Engineer: An arginine on a helix of the target, a DUF2188 domain-containing protein, meets both CDR1 and CDR3 of our nanobody binder. Numbering is sequential along each chain, with no antibody scheme.

Target: MTNKRVVQQRDDGDWEVRKPGSDRASSVTPTQAEGIDRARDILANDGGGELQVRGKNGQIRAQDTIAPGNDPRSSKG

Starting binder: QLQLVESGGGLVQAGGSMRLSCAASRNILFIFMGWHRQAPGKQRELVAKIVFDNADYADSVKGRFTISRDNTKNTVYLQMNSLKVEDTAVYYCAAGEYINDWSYWGQGTQVTVSS

The predicted pose of the binder on its target:
């Protein structure tokens, strides 16, 4: 299983965290930073996976591997 | 682990400019990077932070300071313009995997603004 989330800007200027192929965003955030934060948390809680980030204009792509359960906030969850 | 090394501090006259650098030991593209400062007798405060393309600033430095990074050099910069005496502090580079969760710190670099 390849767990992946893409952080990208929506047409309205908000940012979304989306699993490729999904009809709905996993999360919508006001900023890219909050989107990256949320995507890392989602991936860590889902057993780890791939975080991909696209820039404001969609041109810059970068990808990182997120380990399971390494959220420094360490809340029950 | 992530190691951070600051450079670029020193003495500058009020109204002047200075650029700080923070070299990281590995790729920082997905890492929250920030500059904090601590003036004598005061609590350490966040001045600017950046992850990927998103930068944010304390109100006291908006319009005067700019955070940026060069991912090919794993380096974050703080450009400080229109410096004031109240900007005098030790400036620390910090990093974390989550927003506002600073797990890694540099040793600090002194910035002194004289009138």
């Amino acid at each position: 299983m390849t767990n992946k989330r893409v952080v990208q800007q929506r047409d309205d200027g908000d940012w979304e965290v989306r699993k490729p192929g999904s009809d709905r965003a996993s999360s919508v955030t006001p900023t890219q930073a909050e989107g990256i934060d949320r995507a890392r948390d989602i991936l860590a809680n889902d057993g780890g996976g791939e975080l991909q980030v696209r820039g404001k204009n969609g041109q810059i792509r970068a990808q990182d591997t997120i380990a399971p359960g390494n959220d420094p906030r360490s809340s029950k969850g | 682990q992530l190691q951070l090394v600051e450079s670029g501090g020193g003495l500058v006259q009020a109204g002047g400019s200075m650029r700080l650098s923070c070299a990281a030991s590995r790729n920082i593209l997905f890492i929250f990077m920030g500059w904090h400062r601590q003036a004598p007798g005061k609590q350490r405060e966040l001045v600017a932070k950046i992850v990927f393309d998103n930068a944010d600033y304390a109100d006291s430095v908006k319009g005067r300071f700019t955070i940026s990074r060069d991912n090919t050099k794993n380096t974050v910069y703080l450009q400080m313009n229109s410096l004031k005496v109240e900007d005098t502090a030790v400036y620390y580079c910090a990093a974390g995997e989550y927003i506002n969760d600073w797990s890694y710190w540099g040793q600090g670099t002194q910035v002194t603004v004289s009138s």

Analyst: Every structure and outcome here is computed, not measured.

Engineer: In CDR2, Val51 rests against the target helix at Ala33 and Ile36. How does Val51 to Ile change predicted affinity?

Analyst: Predicted affinity holds steady. Isoleucine touches the same residues, so its extra carbon apparently adds little. Valine stays.

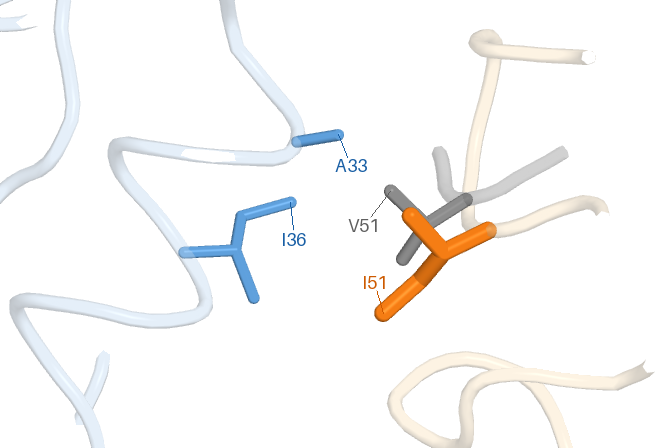
Val51 to Ile, old side chain gray and new orange, with target Ala33 and Ile36 in blue. Dashes in these pictures mark polar contacts in a single prediction; the text counts only contacts that most of the models share.

Engineer: CDR1's Phe32 covers target Ala33, Ile36 and Asp37. CDR2's Phe52 touches target Gln32, Ile36, Val53 and Ala62, while CDR3's Asp101 has no steady partner. What do you anticipate from Phe32 to Tyr, Phe52 to Leu and Asp101 to Arg?

Analyst: A predicted decline, with no reliable placement of the binder. The substitutions' separate effects are unclear.

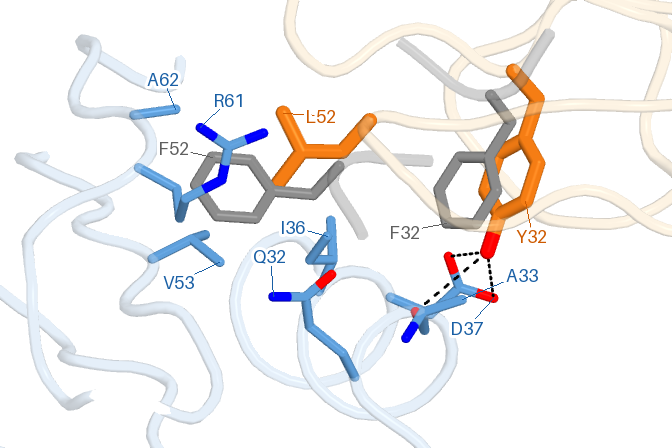
Phe52 to Leu and Phe32 to Tyr, with target Ile36, Asp37 and Val53.

Engineer: CDR1's Phe30 lies on target strand residues Leu51, Val53 and Ala62 through Asp64, its backbone hydrogen-bonding to target Arg40. Does Phe30 to Trp with Phe32 to Tyr damage binding?

Analyst: It doesn't; predicted binding is stable, but the binder sits differently. Trp30 meets target Ala33, Glu34 and Asp37, and Tyr32 only Ala33. The larger rings may suit the original arrangement poorly together. Neither is kept.

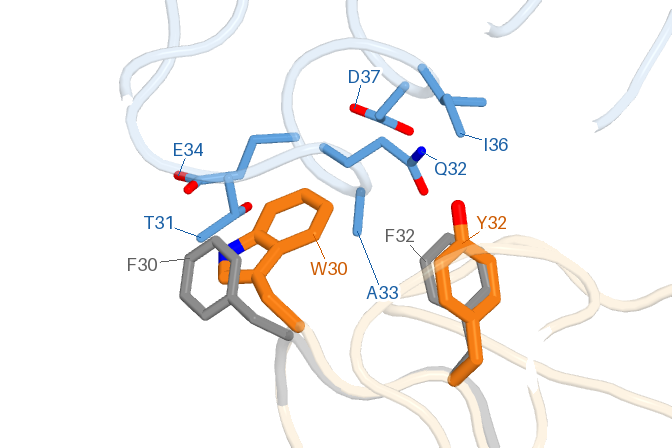
Phe30 to Trp and Phe32 to Tyr near target Ala33, Glu34 and Asp37, the old binder overlaid on the new pose.

Engineer: CDR3's Tyr98 touches target Arg40, Asp41 and Pro72. Is binding preserved with Tyr98 to Asp, Phe32 to Leu and Val51 to Ile?

Analyst: No, predicted binding is reduced, and placement is uncertain. Losing aromatic surface or putting an acid near target Asp41 could contribute.

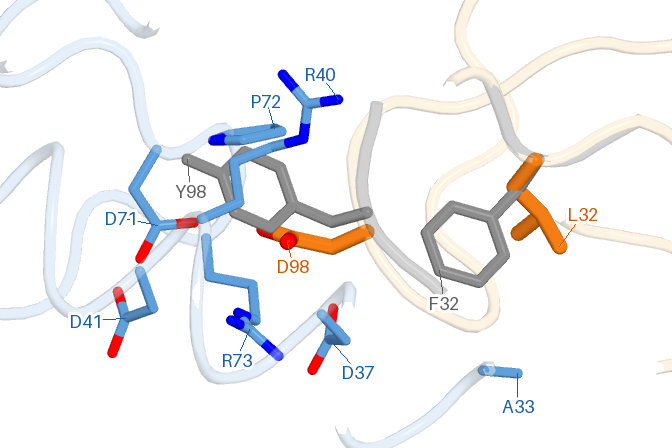
Tyr98 to Asp and Phe32 to Leu, overlaid on the earlier pose near target Asp37, Arg40 and Asp41.

Engineer: True or false: Phe32 to Tyr, Val51 to Gly and Tyr98 to Ser, all facing the target helix, change binding very little.

Analyst: False; predicted binding deteriorates, with no dependable pose. Glycine and serine probably leave the helix less covered.

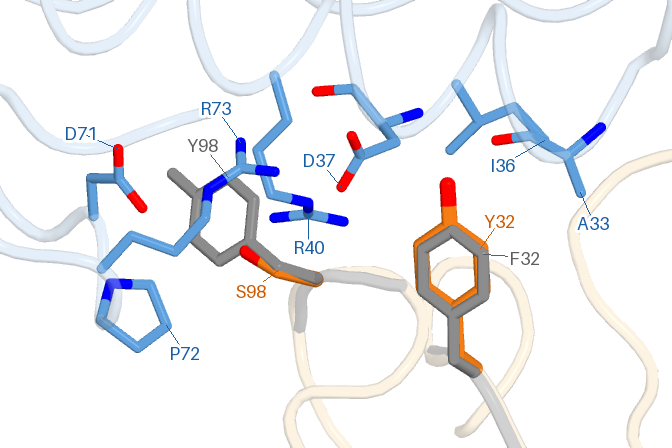
Tyr98 to Ser and Phe32 to Tyr, overlaid on the earlier pose near target Ala33, Asp37 and Arg40.

Engineer: Describe the effect of Phe32 to Val alone, replacing the ring over target Ala33, Ile36 and Asp37.

Analyst: Predicted affinity falls. The new contacts are uncertain, but valine is probably too short to cover that surface.

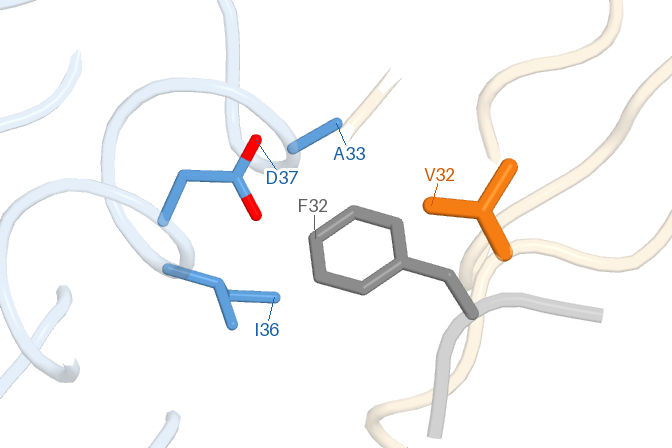
Phe32 to Val, with target Ala33, Ile36 and Asp37.

Engineer: What would you expect from Phe30 to Glu, Val51 to Trp and Phe52 to His, where the binder spans the target's helix and strands?

Analyst: A decline in predicted binding, without a trustworthy pose. Burying glutamate against target Leu51 and Val53 could be costly, as could crowding by tryptophan.

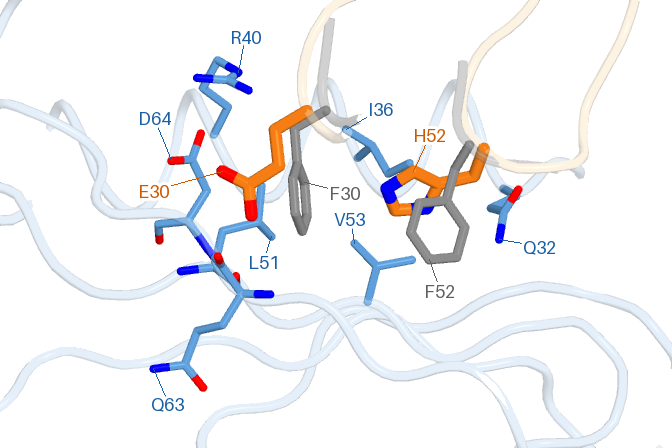
Phe30 to Glu and Phe52 to His, overlaid on the earlier pose near target Ile36, Leu51 and Val53.

Engineer: Assess whether Phe30 to Leu and Phe52 to Tyr, by target Val53, plus Tyr98 to Thr, by target Arg40, damage binding.

Analyst: They do; predicted binding suffers. No clear arrangement emerges, so contacts cannot say which substitution is responsible.

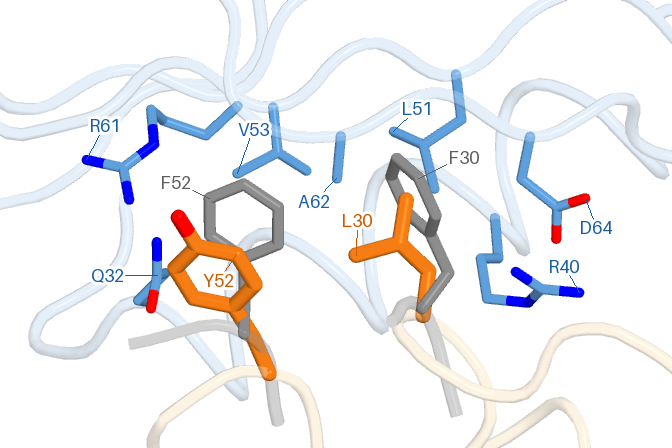
Phe30 to Leu and Phe52 to Tyr, with target Leu51, Val53 and Ala62.

Engineer: CDR3's Glu97 leans on target Arg40 and bonds to it through the backbone. Is binding preserved with Phe30 to Trp, Glu97 to Trp and Tyr98 to Arg?

Analyst: Yes, essentially preserved in the prediction. Trp30 keeps the strand contacts, but the backbone bonds to Arg40 disappear, and Trp97 only grazes it. Arg98 forms salt bridges with target Asp37 and Asp41, perhaps offsetting this and reduced helix packing by binder Phe32 and Val51. The start remains the best design so far.

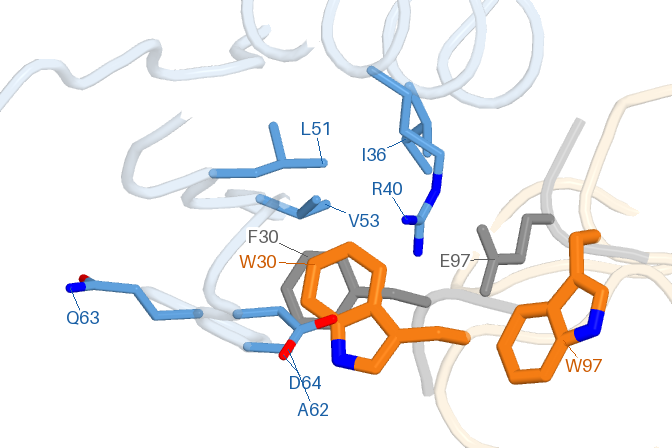
Phe30 to Trp and Glu97 to Trp, with target Arg40, Leu51 and Val53.

Engineer: True or false: Phe30 to Leu at the strands, Val51 to Ile at the helix and the unpartnered Asp101 to Arg change binding very little.

Analyst: False; predicted binding improves, and all three carry forward. Leu30 retains target Arg40, Leu51, Val53 and Ala62, Ile51 keeps valine's contacts, and Arg101 forms a salt bridge with target Asp71. Binder Asp53 and Asn54 lose backbone bonds to target Gln32, though Asn54 gains another hydrogen bond there. The charge pairing may help, but no variant isolates it.

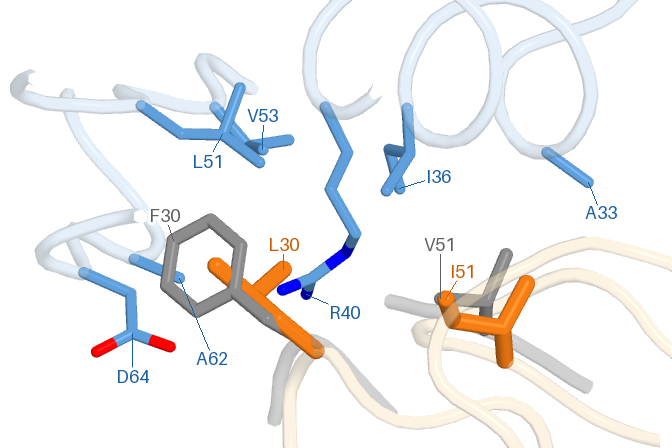
Phe30 to Leu and Val51 to Ile, with target Ala33, Ile36, Leu51 and Val53.

Engineer: CDR3's Ile99 rests on target Asp37, adding a backbone hydrogen bond. How does Ile99 to Lys change predicted affinity?

Analyst: Predicted affinity falls sharply, and the pose becomes unreliable. Although lysine could pair with the acid, isoleucine's branched, nonpolar shape seems to matter more.

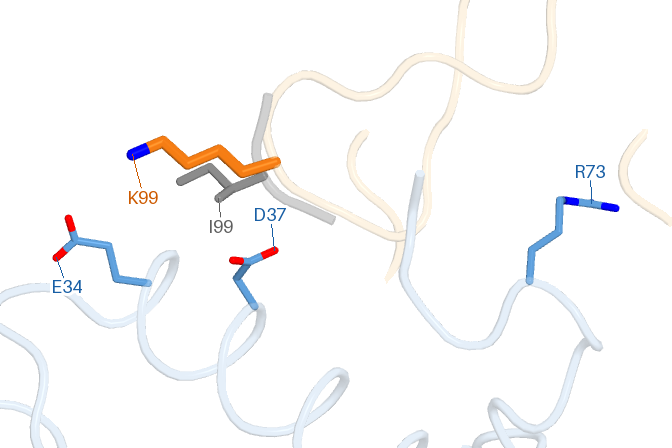
Ile99 to Lys, with target Glu34, Asp37 and Arg73.

Engineer: CDR1's Leu29 touches target Ala62, and Glu97 still holds target Arg40. What do you anticipate from Leu29 to Asn with Glu97 to Lys?

Analyst: A predicted improvement, and both are kept. Asn29 only brushes target Arg61 and Ala62, while Lys97 preserves the Arg40 contacts. Binder Leu30 trades target Leu51 for Asp64, and Arg101 reaches target Arg73. Lysine might suit the helix's acids, but the contacts offer no clear explanation.

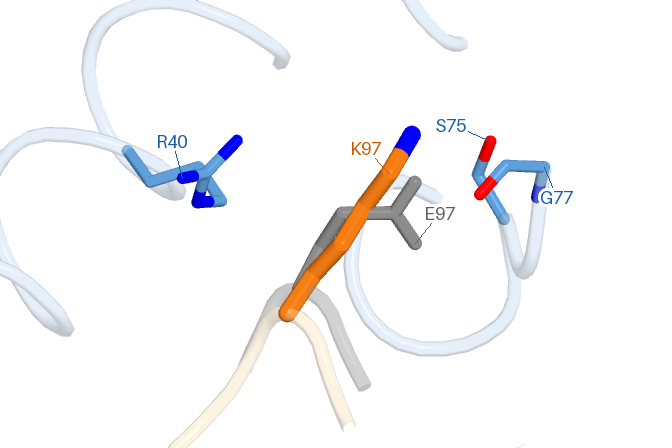
Glu97 to Lys, with target Arg40, Ser75 and Gly77.

Engineer: Binder Phe52 now contacts target Ile36, Val53, Arg61 and Ala62. Does Phe52 to Gln damage binding?

Analyst: It doesn't; predicted binding improves, making this the best design so far. Gln52 touches only target Gln32, but Asn29 now hydrogen-bonds to target Arg61's backbone, and Leu30 regains target Leu51. Removing the ring may let CDR1 settle against the strands.

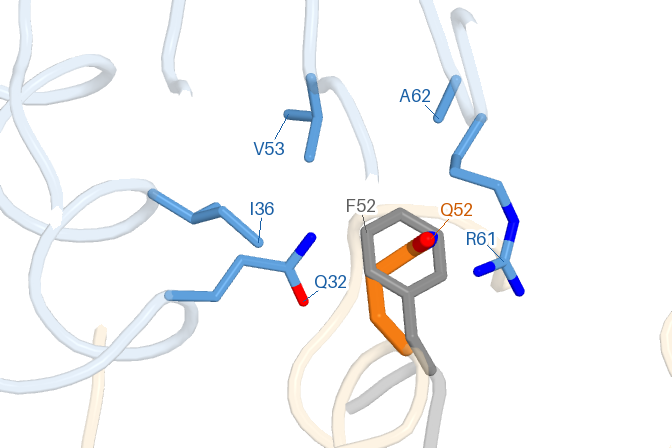
Phe52 to Gln, with target Gln32, Ile36 and Arg61.

Engineer: Is binding preserved with Gln52 to Leu, replacing that partner of target Gln32?

Analyst: Yes, predicted binding is essentially preserved. Leu52 reaches target Ile36 and Val53, while Asn29 loses its hydrogen bond, plausibly an even trade. Glutamine stays.

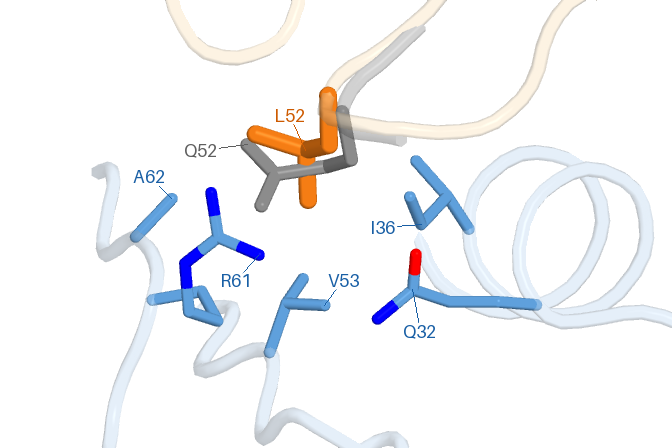
Gln52 to Leu, with target Gln32, Ile36 and Val53.

Engineer: Binder Phe32 now covers target Ala33 and Asp37. True or false: Phe32 to Asp changes binding very little.

Analyst: False; predicted binding deteriorates greatly, leaving no credible pose. Aspartate removes the ring and probably repels Asp37.

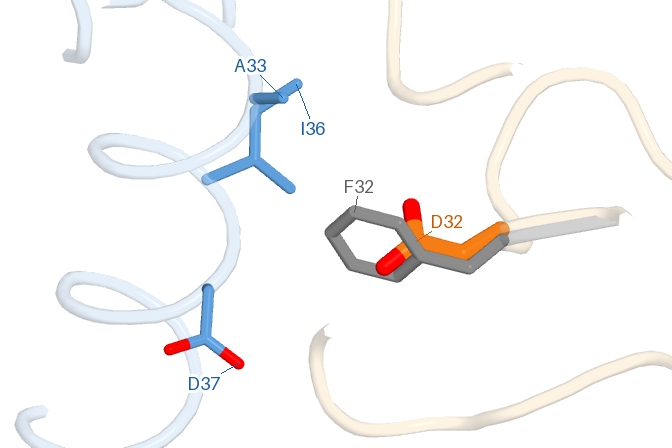
Phe32 to Asp, overlaid on the earlier pose near target Ala33, Ile36 and Asp37.

Engineer: Binder Tyr98 now lies against target Arg40 and Asp41. Describe the effect of Phe32 to Lys, Gln52 to Tyr and Tyr98 to Leu.

Analyst: Predicted affinity falls steeply, with placement unresolved. Stripping aromatic cover from the helix is a plausible cause, though the ring at binder position 52 may contribute.

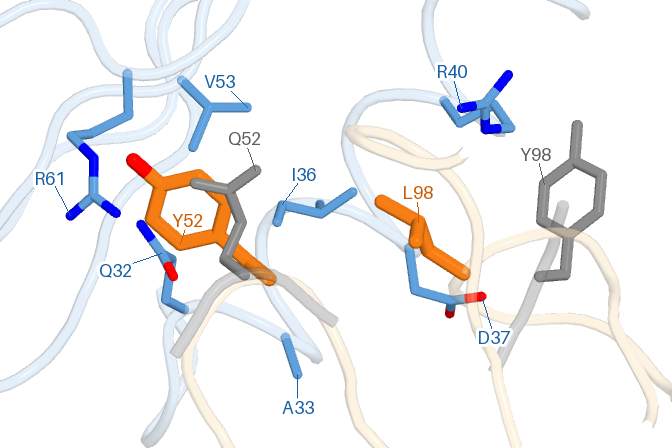
Tyr98 to Leu and Gln52 to Tyr, overlaid on the earlier pose near target Gln32, Asp37 and Arg40.

Engineer: Which design ranks best overall?

Analyst: The variant carrying Asn29, Leu30, Ile51, Gln52, Lys97 and Arg101, predicted to bind far better than the start: QLQLVESGGGLVQAGGSMRLSCAASRNINLIFMGWHRQAPGKQRELVAKIIQDNADYADSVKGRFTISRDNTKNTVYLQMNSLKVEDTAVYYCAAGKYINRWSYWGQGTQVTVSS

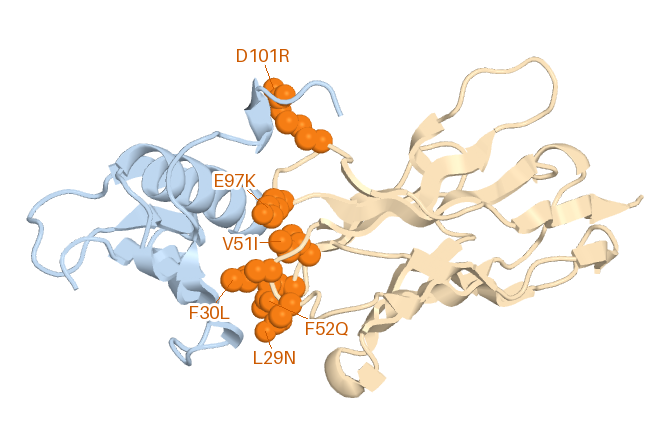
The final complex, target pale blue and binder pale orange, with side chains that differ from the start as orange spheres.

Engineer: What does this target want from a binder?

Analyst: The predictions favor nonpolar and aromatic cover for its helix: binder Phe32 on target Ala33 and Asp37, Ile99 on Asp37, Tyr98 on Arg40 and Asp41, and isoleucine or valine at 51 on Ala33 and Ile36. Binder position 30 suits a hydrophobic side chain such as leucine against the strands, and the backbones of positions 30 and 97 hold target Arg40.

Around that core they favor polar partners: binder Asn29 and Asp53 for target Arg61, and Asn54 for target Gln32. At binder position 52, glutamine outranks phenylalanine, and leucine does about as well as glutamine. Lys97 and Arg101 improve the design only in combinations, and Arg101 has no steady contact in the final model. Avoid small or acidic replacements for Phe32 and lysine at 99, and be wary of removing several aromatic contacts at once.